# Pairing a nanobody with a β-strand edge

An exposed β-strand poses a problem of alignment: a binder must meet its backbone amides and carbonyls while fitting side chains against an uneven mix of greasy and charged neighbours. Here that strand belongs to a Streptomyces siderophore-interacting protein C-terminal domain-containing protein. All structures and binding outcomes below are computed rather than measured.

Target sequence: MLLLGPAVADNRAIRFRPPEDTDLVLLWADETALPATAAVLETLPAGTPARVWLEVPHPGDVQDLATGADAEITWFVKDARDQGSPMALDSIRAAELPPAERPYVWIAGEAGCVRRLRRHFVGERGIDRGRVTFVGYWRHGLTEEQLREQG

Starting nanobody: QVQLVESGGGLVQAGGSLRLSCAASGRTISDMSMAWFRQAPGKEREFVAAVNRRGSIKYADSVKGRFTISRDNAKNTVFLQMNSLKPEDTAVYYCAAEETVTRGRYVIINTYWGQGTQVTVSS

Numbering is sequential along each chain, not by an antibody scheme, and residues belong to the binder unless marked as the target's. In the starting model, CDR3 residues V107, I109 and T111 pair backbone to backbone with target I73, W75 and V77. Framework residues cover target P86, M87 and D90 on a nearby helix. Each step mutates the running best, initially this design.

## The CDR3 strand and its flanks

Does the K58F, V107M variant hold on to the target more tightly? Seemingly not; its predicted grip loosens. K58 has no steady contact to lose, whereas V107 bonds to target I73 and W75 and rests against target T74. Methionine may suit the strand less than β-branched valine, but the variant cannot be placed reliably.

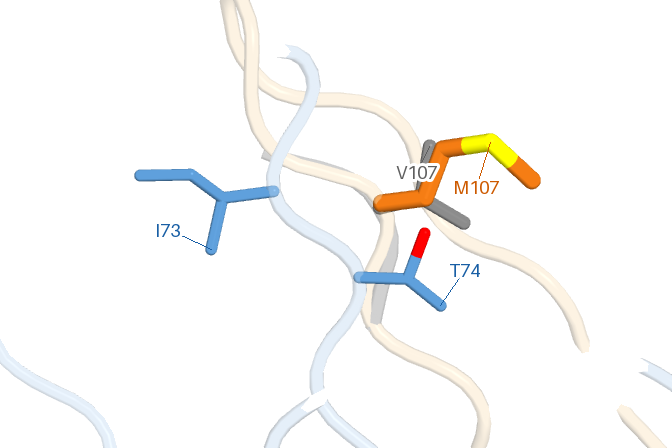
V107M beside target I73 and T74, with the old side chain gray, the new one orange and target residues blue. Only one of the repeated predictions is pictured each time, with dashes for its possible hydrogen bonds; a bond that most other predictions lack is treated as absent in the text.

What is the expected binding outcome of R103Y with I109L? Probably diminished binding. R103 lies against target V62, and I109 against target T74 and F76. Leucine shifts the side chain's branch point, which might spoil that fit, though the new contacts are uncertain.

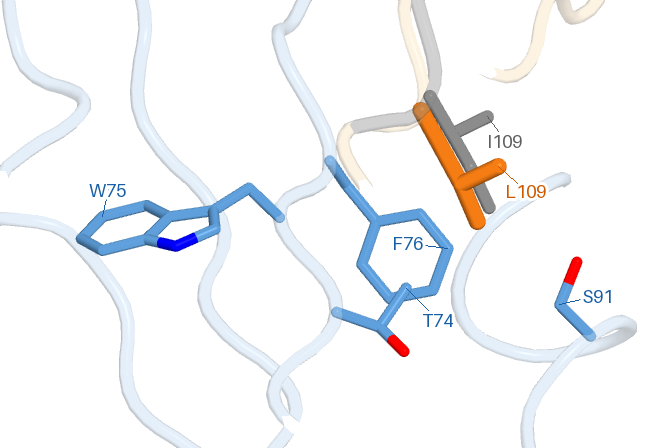
I109L with target T74, W75, F76 and S91.

Is binding preserved in the A96W, E98W, I109M variant? No, it is predicted to fall. A96 and E98 only graze target M87, and tryptophans may be too large for the space. With no dependable model of the complex, crowding cannot be separated from the loss of I109.

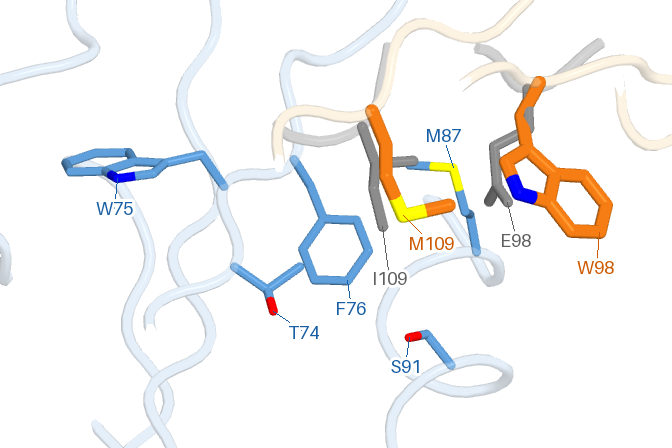
I109M and E98W with target T74, F76 and M87.

Does the V107H, I108E, T111F variant gain or lose affinity? It is computed to lose, with no clear binding arrangement. I108 normally meets target V62 and W75, a nonpolar patch where burying glutamate would probably be costly. The other mutations alter residues that pair with the target's backbone.

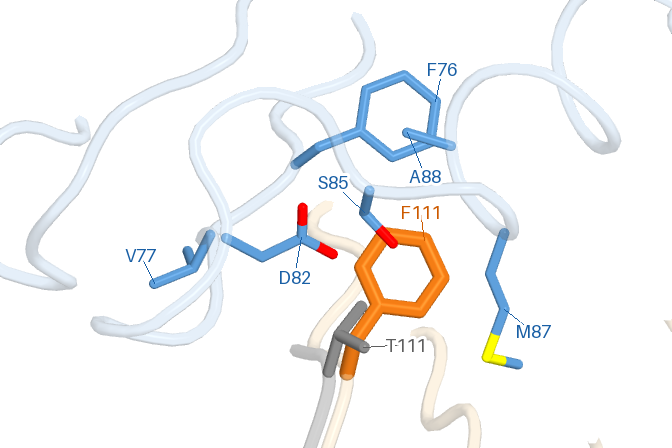
T111F with target F76, V77, D82 and M87.

Do R103W and V107Q tighten the hold? Seemingly not; the modelled grip stays similar, and neither is kept. W103 still touches target V62. Q107 gives up packing against target T74 but keeps its backbone bonds, while Y106 gains a hydrogen bond to target D64. Backbone pairing may matter more at 107 than side-chain packing.

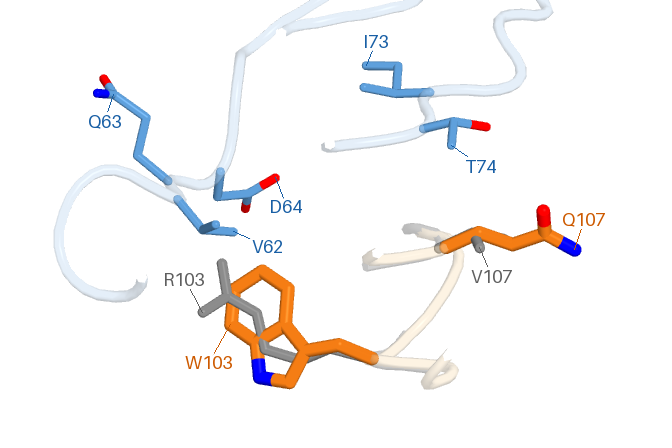
V107Q and R103W with target V62, D64, I73 and T74.

What is expected of Y106F with N110D? Probably weaker binding, and the variant's placement is unresolved. Y106 nestles against target D64, I73 and W75 and hydrogen-bonds to the backbone of target L65. Phenylalanine lacks the hydroxyl that likely makes this bond, although the new charge at 110, near target V77, could also contribute.

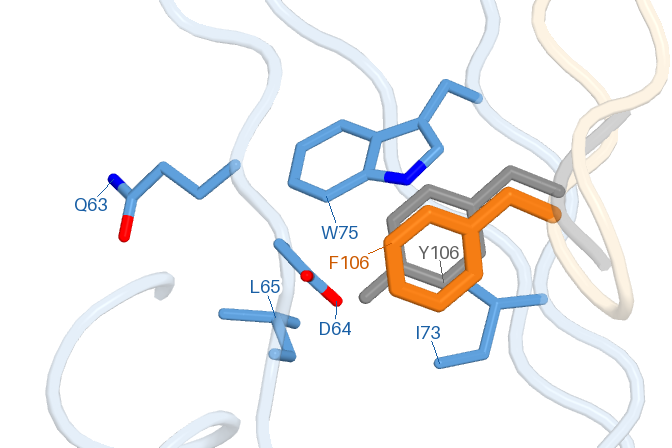
Y106F with target D64, L65, I73 and W75.

Is binding preserved with I108M and I109Y? No, the prediction is a decline. The isoleucines cover target V62 and W75 on one face of the strand and target T74 and F76 on the other. Longer side chains without β-branching may fit less well, but no trustworthy structure emerges to confirm it.

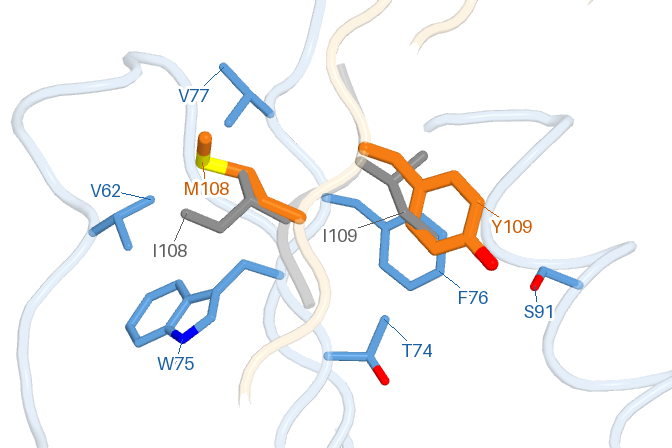
I109Y and I108M with target V62, T74, W75 and F76.

Do E98M, R103K and T111W raise or lower affinity? They are predicted to lower it, leaving the new contacts unknown. T111 bonds to target V77 while touching target M87, so tryptophan there could push the strands apart. The changes at 98 and 103 may share responsibility.

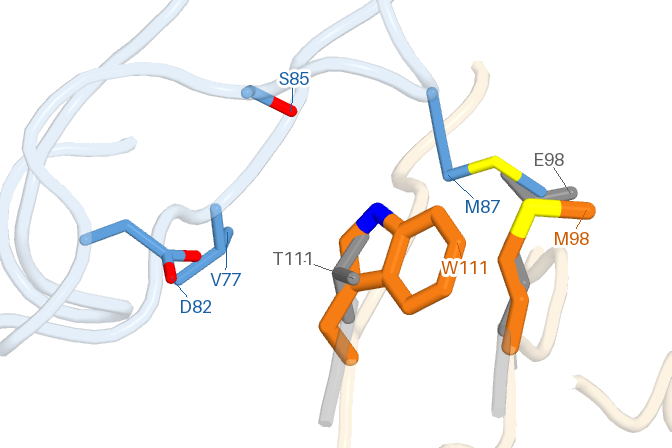
T111W and E98M with target V77, D82 and M87.

Does the I108L, N110G variant grip more tightly? Seemingly not; its computed hold weakens, and it finds no convincing position. Leucine reshapes the side chain facing target V62 and W75, while glycine removes a light touch on target V77 and may make the strand too flexible.

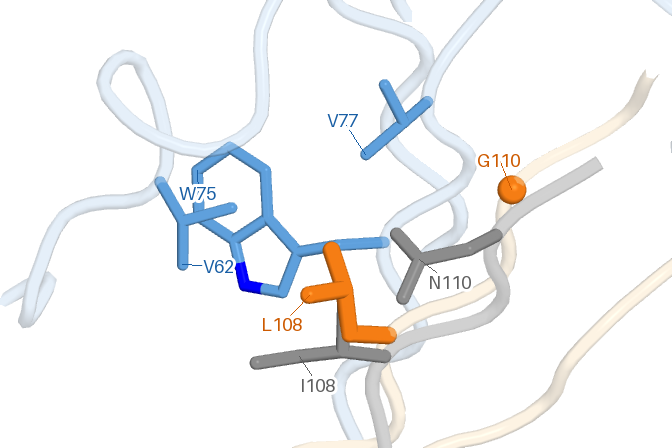
I108L and N110G with target V62, W75 and V77.

## The base of CDR3 and the target helix

What is the expected outcome of M32F, A97Q and T111G? Probably greatly improved binding, and this becomes the running best. Position 32 still makes no steady contact, and Q97, like alanine, only brushes target M87. G111 stops packing against that methionine but keeps its backbone bond to target V77. Elsewhere, K58 gains a salt bridge to target D90, and W113 and Q115 settle against target R81. Removing the threonine side chain may let the framework sit closer, though no mutation is tested alone.

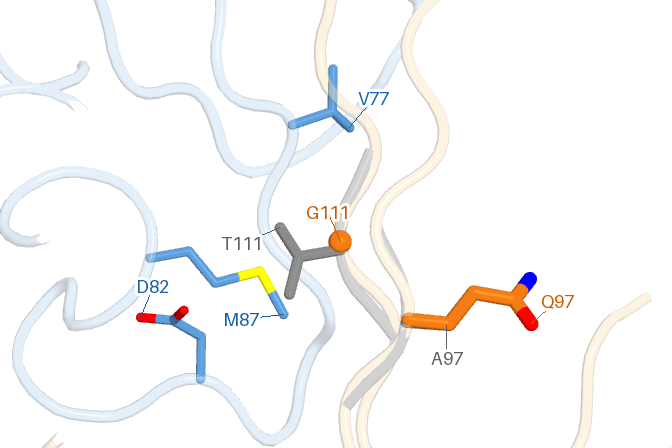
T111G and A97Q with target V77, D82 and M87.

Is binding preserved after I57A and E98M? No, it is predicted to drop sharply. Position 57 has no steady contact either way, and M98 lies against target M87, as E98 now does. N110 gains packing with target V77, but W113 loses its hydrogen bond to target D82, and both W113 and Q115 stop packing against target R81. The damage therefore appears indirect.

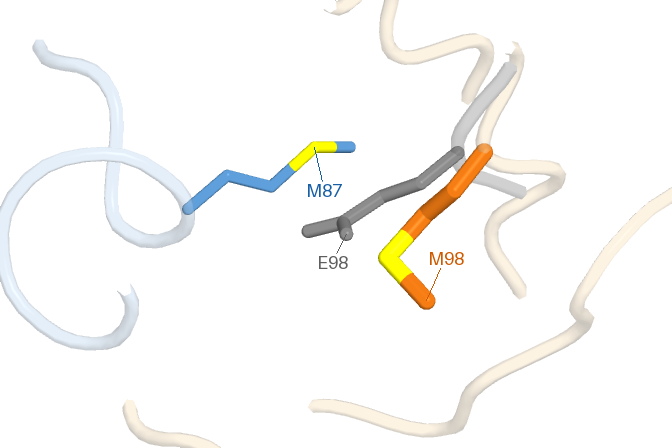
E98M with target M87.

Does combining I57A and E98M with I109V gain or lose affinity? It loses heavily in the prediction, and the complex can no longer be modelled with confidence. Shortening the side chain that covers target T74 and F76 does not rescue the previous pair.

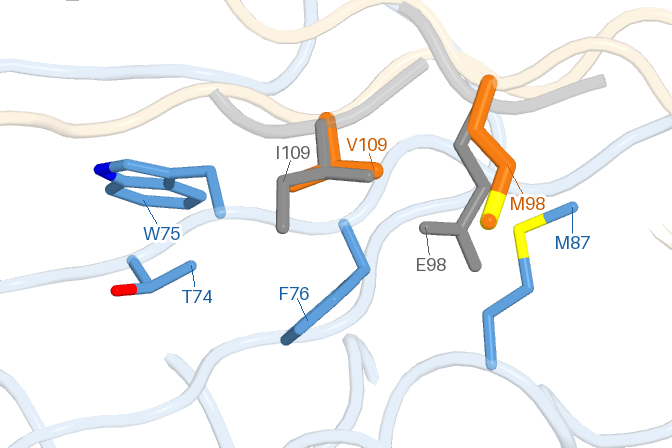
I109V and E98M with target T74, F76 and M87.

Does the I57T, I108V, G111S variant hold on more tightly? Seemingly not; its modelled grip loosens greatly. T57 makes no steady contact, and V108 reaches target V62 and W75, where I108 now meets only the latter. S111 touches target M87 but loses the backbone bond to target V77. The K58 salt bridge also goes, along with W113's bond to target D79 and its packing on target R81. A side chain at 111 may wedge this region open.

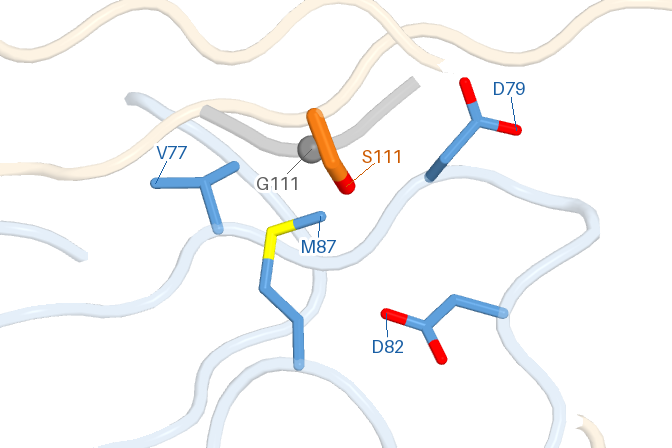
G111S with target V77, D79, D82 and M87.

What is expected of A96L with I108V? Probably improved binding, and both are carried into the running best. L96 rests against target M87, which alanine scarcely reaches, a plausible match of nonpolar side chains. V108 again contacts target V62 as well as W75. F37 gains packing with target D90 and E44 a salt bridge to target R93, while K58 loses its bridge and W113 leaves target M87. Since I108V appears in both a loss and a gain, its own effect is unsettled.

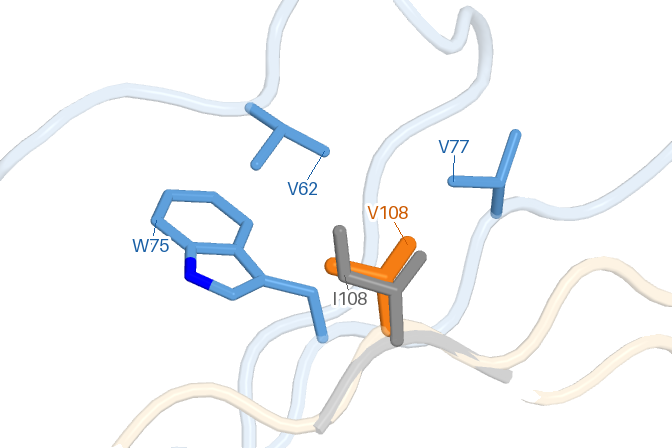
I108V with target V62, W75 and V77.

## The middle of the paired strand

Is binding preserved with E98L, V108I and I109V? No, it is computed to be much reduced. L98 and I108 keep their predecessors' partners, but the shorter V109 loses target T74 while retaining target F76. Also lost are the bonds from G111 to target V77, W113 to target D82 and E44 to target R93, suggesting that small packing changes can shift the wider interface.

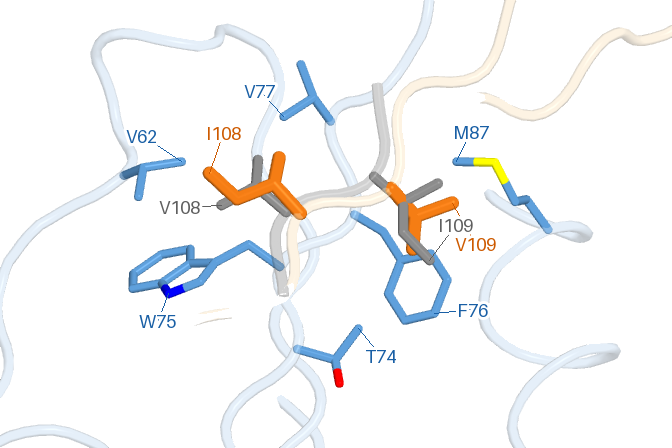
I109V and V108I with target V62, T74, W75 and F76.

Does the V107P, I109K variant gain or lose affinity? It is predicted to lose a great deal. Proline has no amide hydrogen, which likely explains the missing backbone bond to target I73. K109 keeps isoleucine's contacts but brings charge beside target F76. G111's bond to target V77 disappears, as do the recent F37 and E44 gains, and R45 approaches the like-charged target R81. New bonds from K58 to target D90 and R103 to target P59 evidently do not compensate.

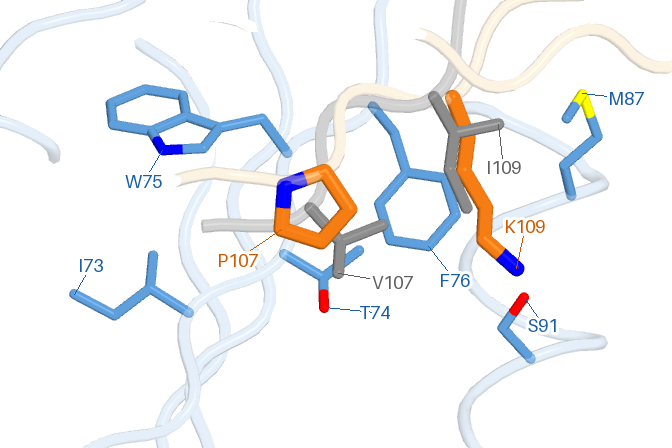
I109K and V107P with target I73, T74, W75 and F76.

## The whole interface

The best design comes from the A96L, I108V step and also carries M32F, A97Q and T111G. Its interface is confidently modelled, and it is predicted to bind far better than the start.

Final sequence: QVQLVESGGGLVQAGGSLRLSCAASGRTISDFSMAWFRQAPGKEREFVAAVNRRGSIKYADSVKGRFTISRDNAKNTVFLQMNSLKPEDTAVYYCLQEETVTRGRYVVINGYWGQGTQVTVSS

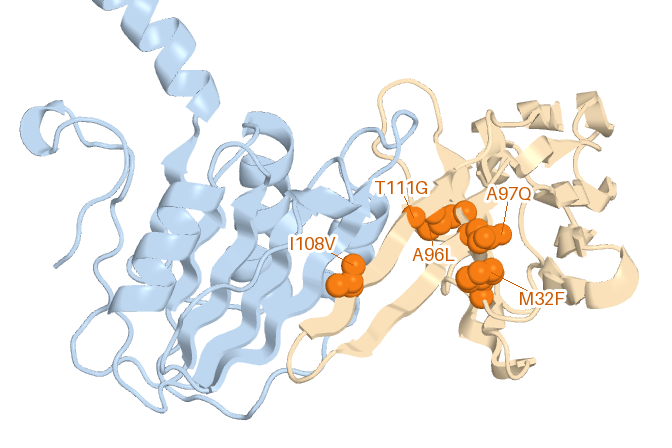
The final complex, with the target pale blue, the binder pale orange and side chains that differ from the start as orange spheres.

The predictions favor an unbroken backbone pairing of positions 107, 109 and 111 with target I73, W75 and V77. Along it, they prefer tyrosine at 106, compact β-branched nonpolar residues at 107 to 109, and glycine at 111, although glutamine is tolerated at 107. Around it, the best model sets L96 and E98 against target M87, aromatic F37 and F47 on the same helix, W113 along the loop from target D79 to D82, and acidic E44 against target R93 and R116.

Because mutations come in groups, the cautions are inferences. The predictions favor leaving I109 and E98 alone, since every variant replacing either fares worse, and avoiding proline at 107, charge at 108 or 109, and bulk at 111.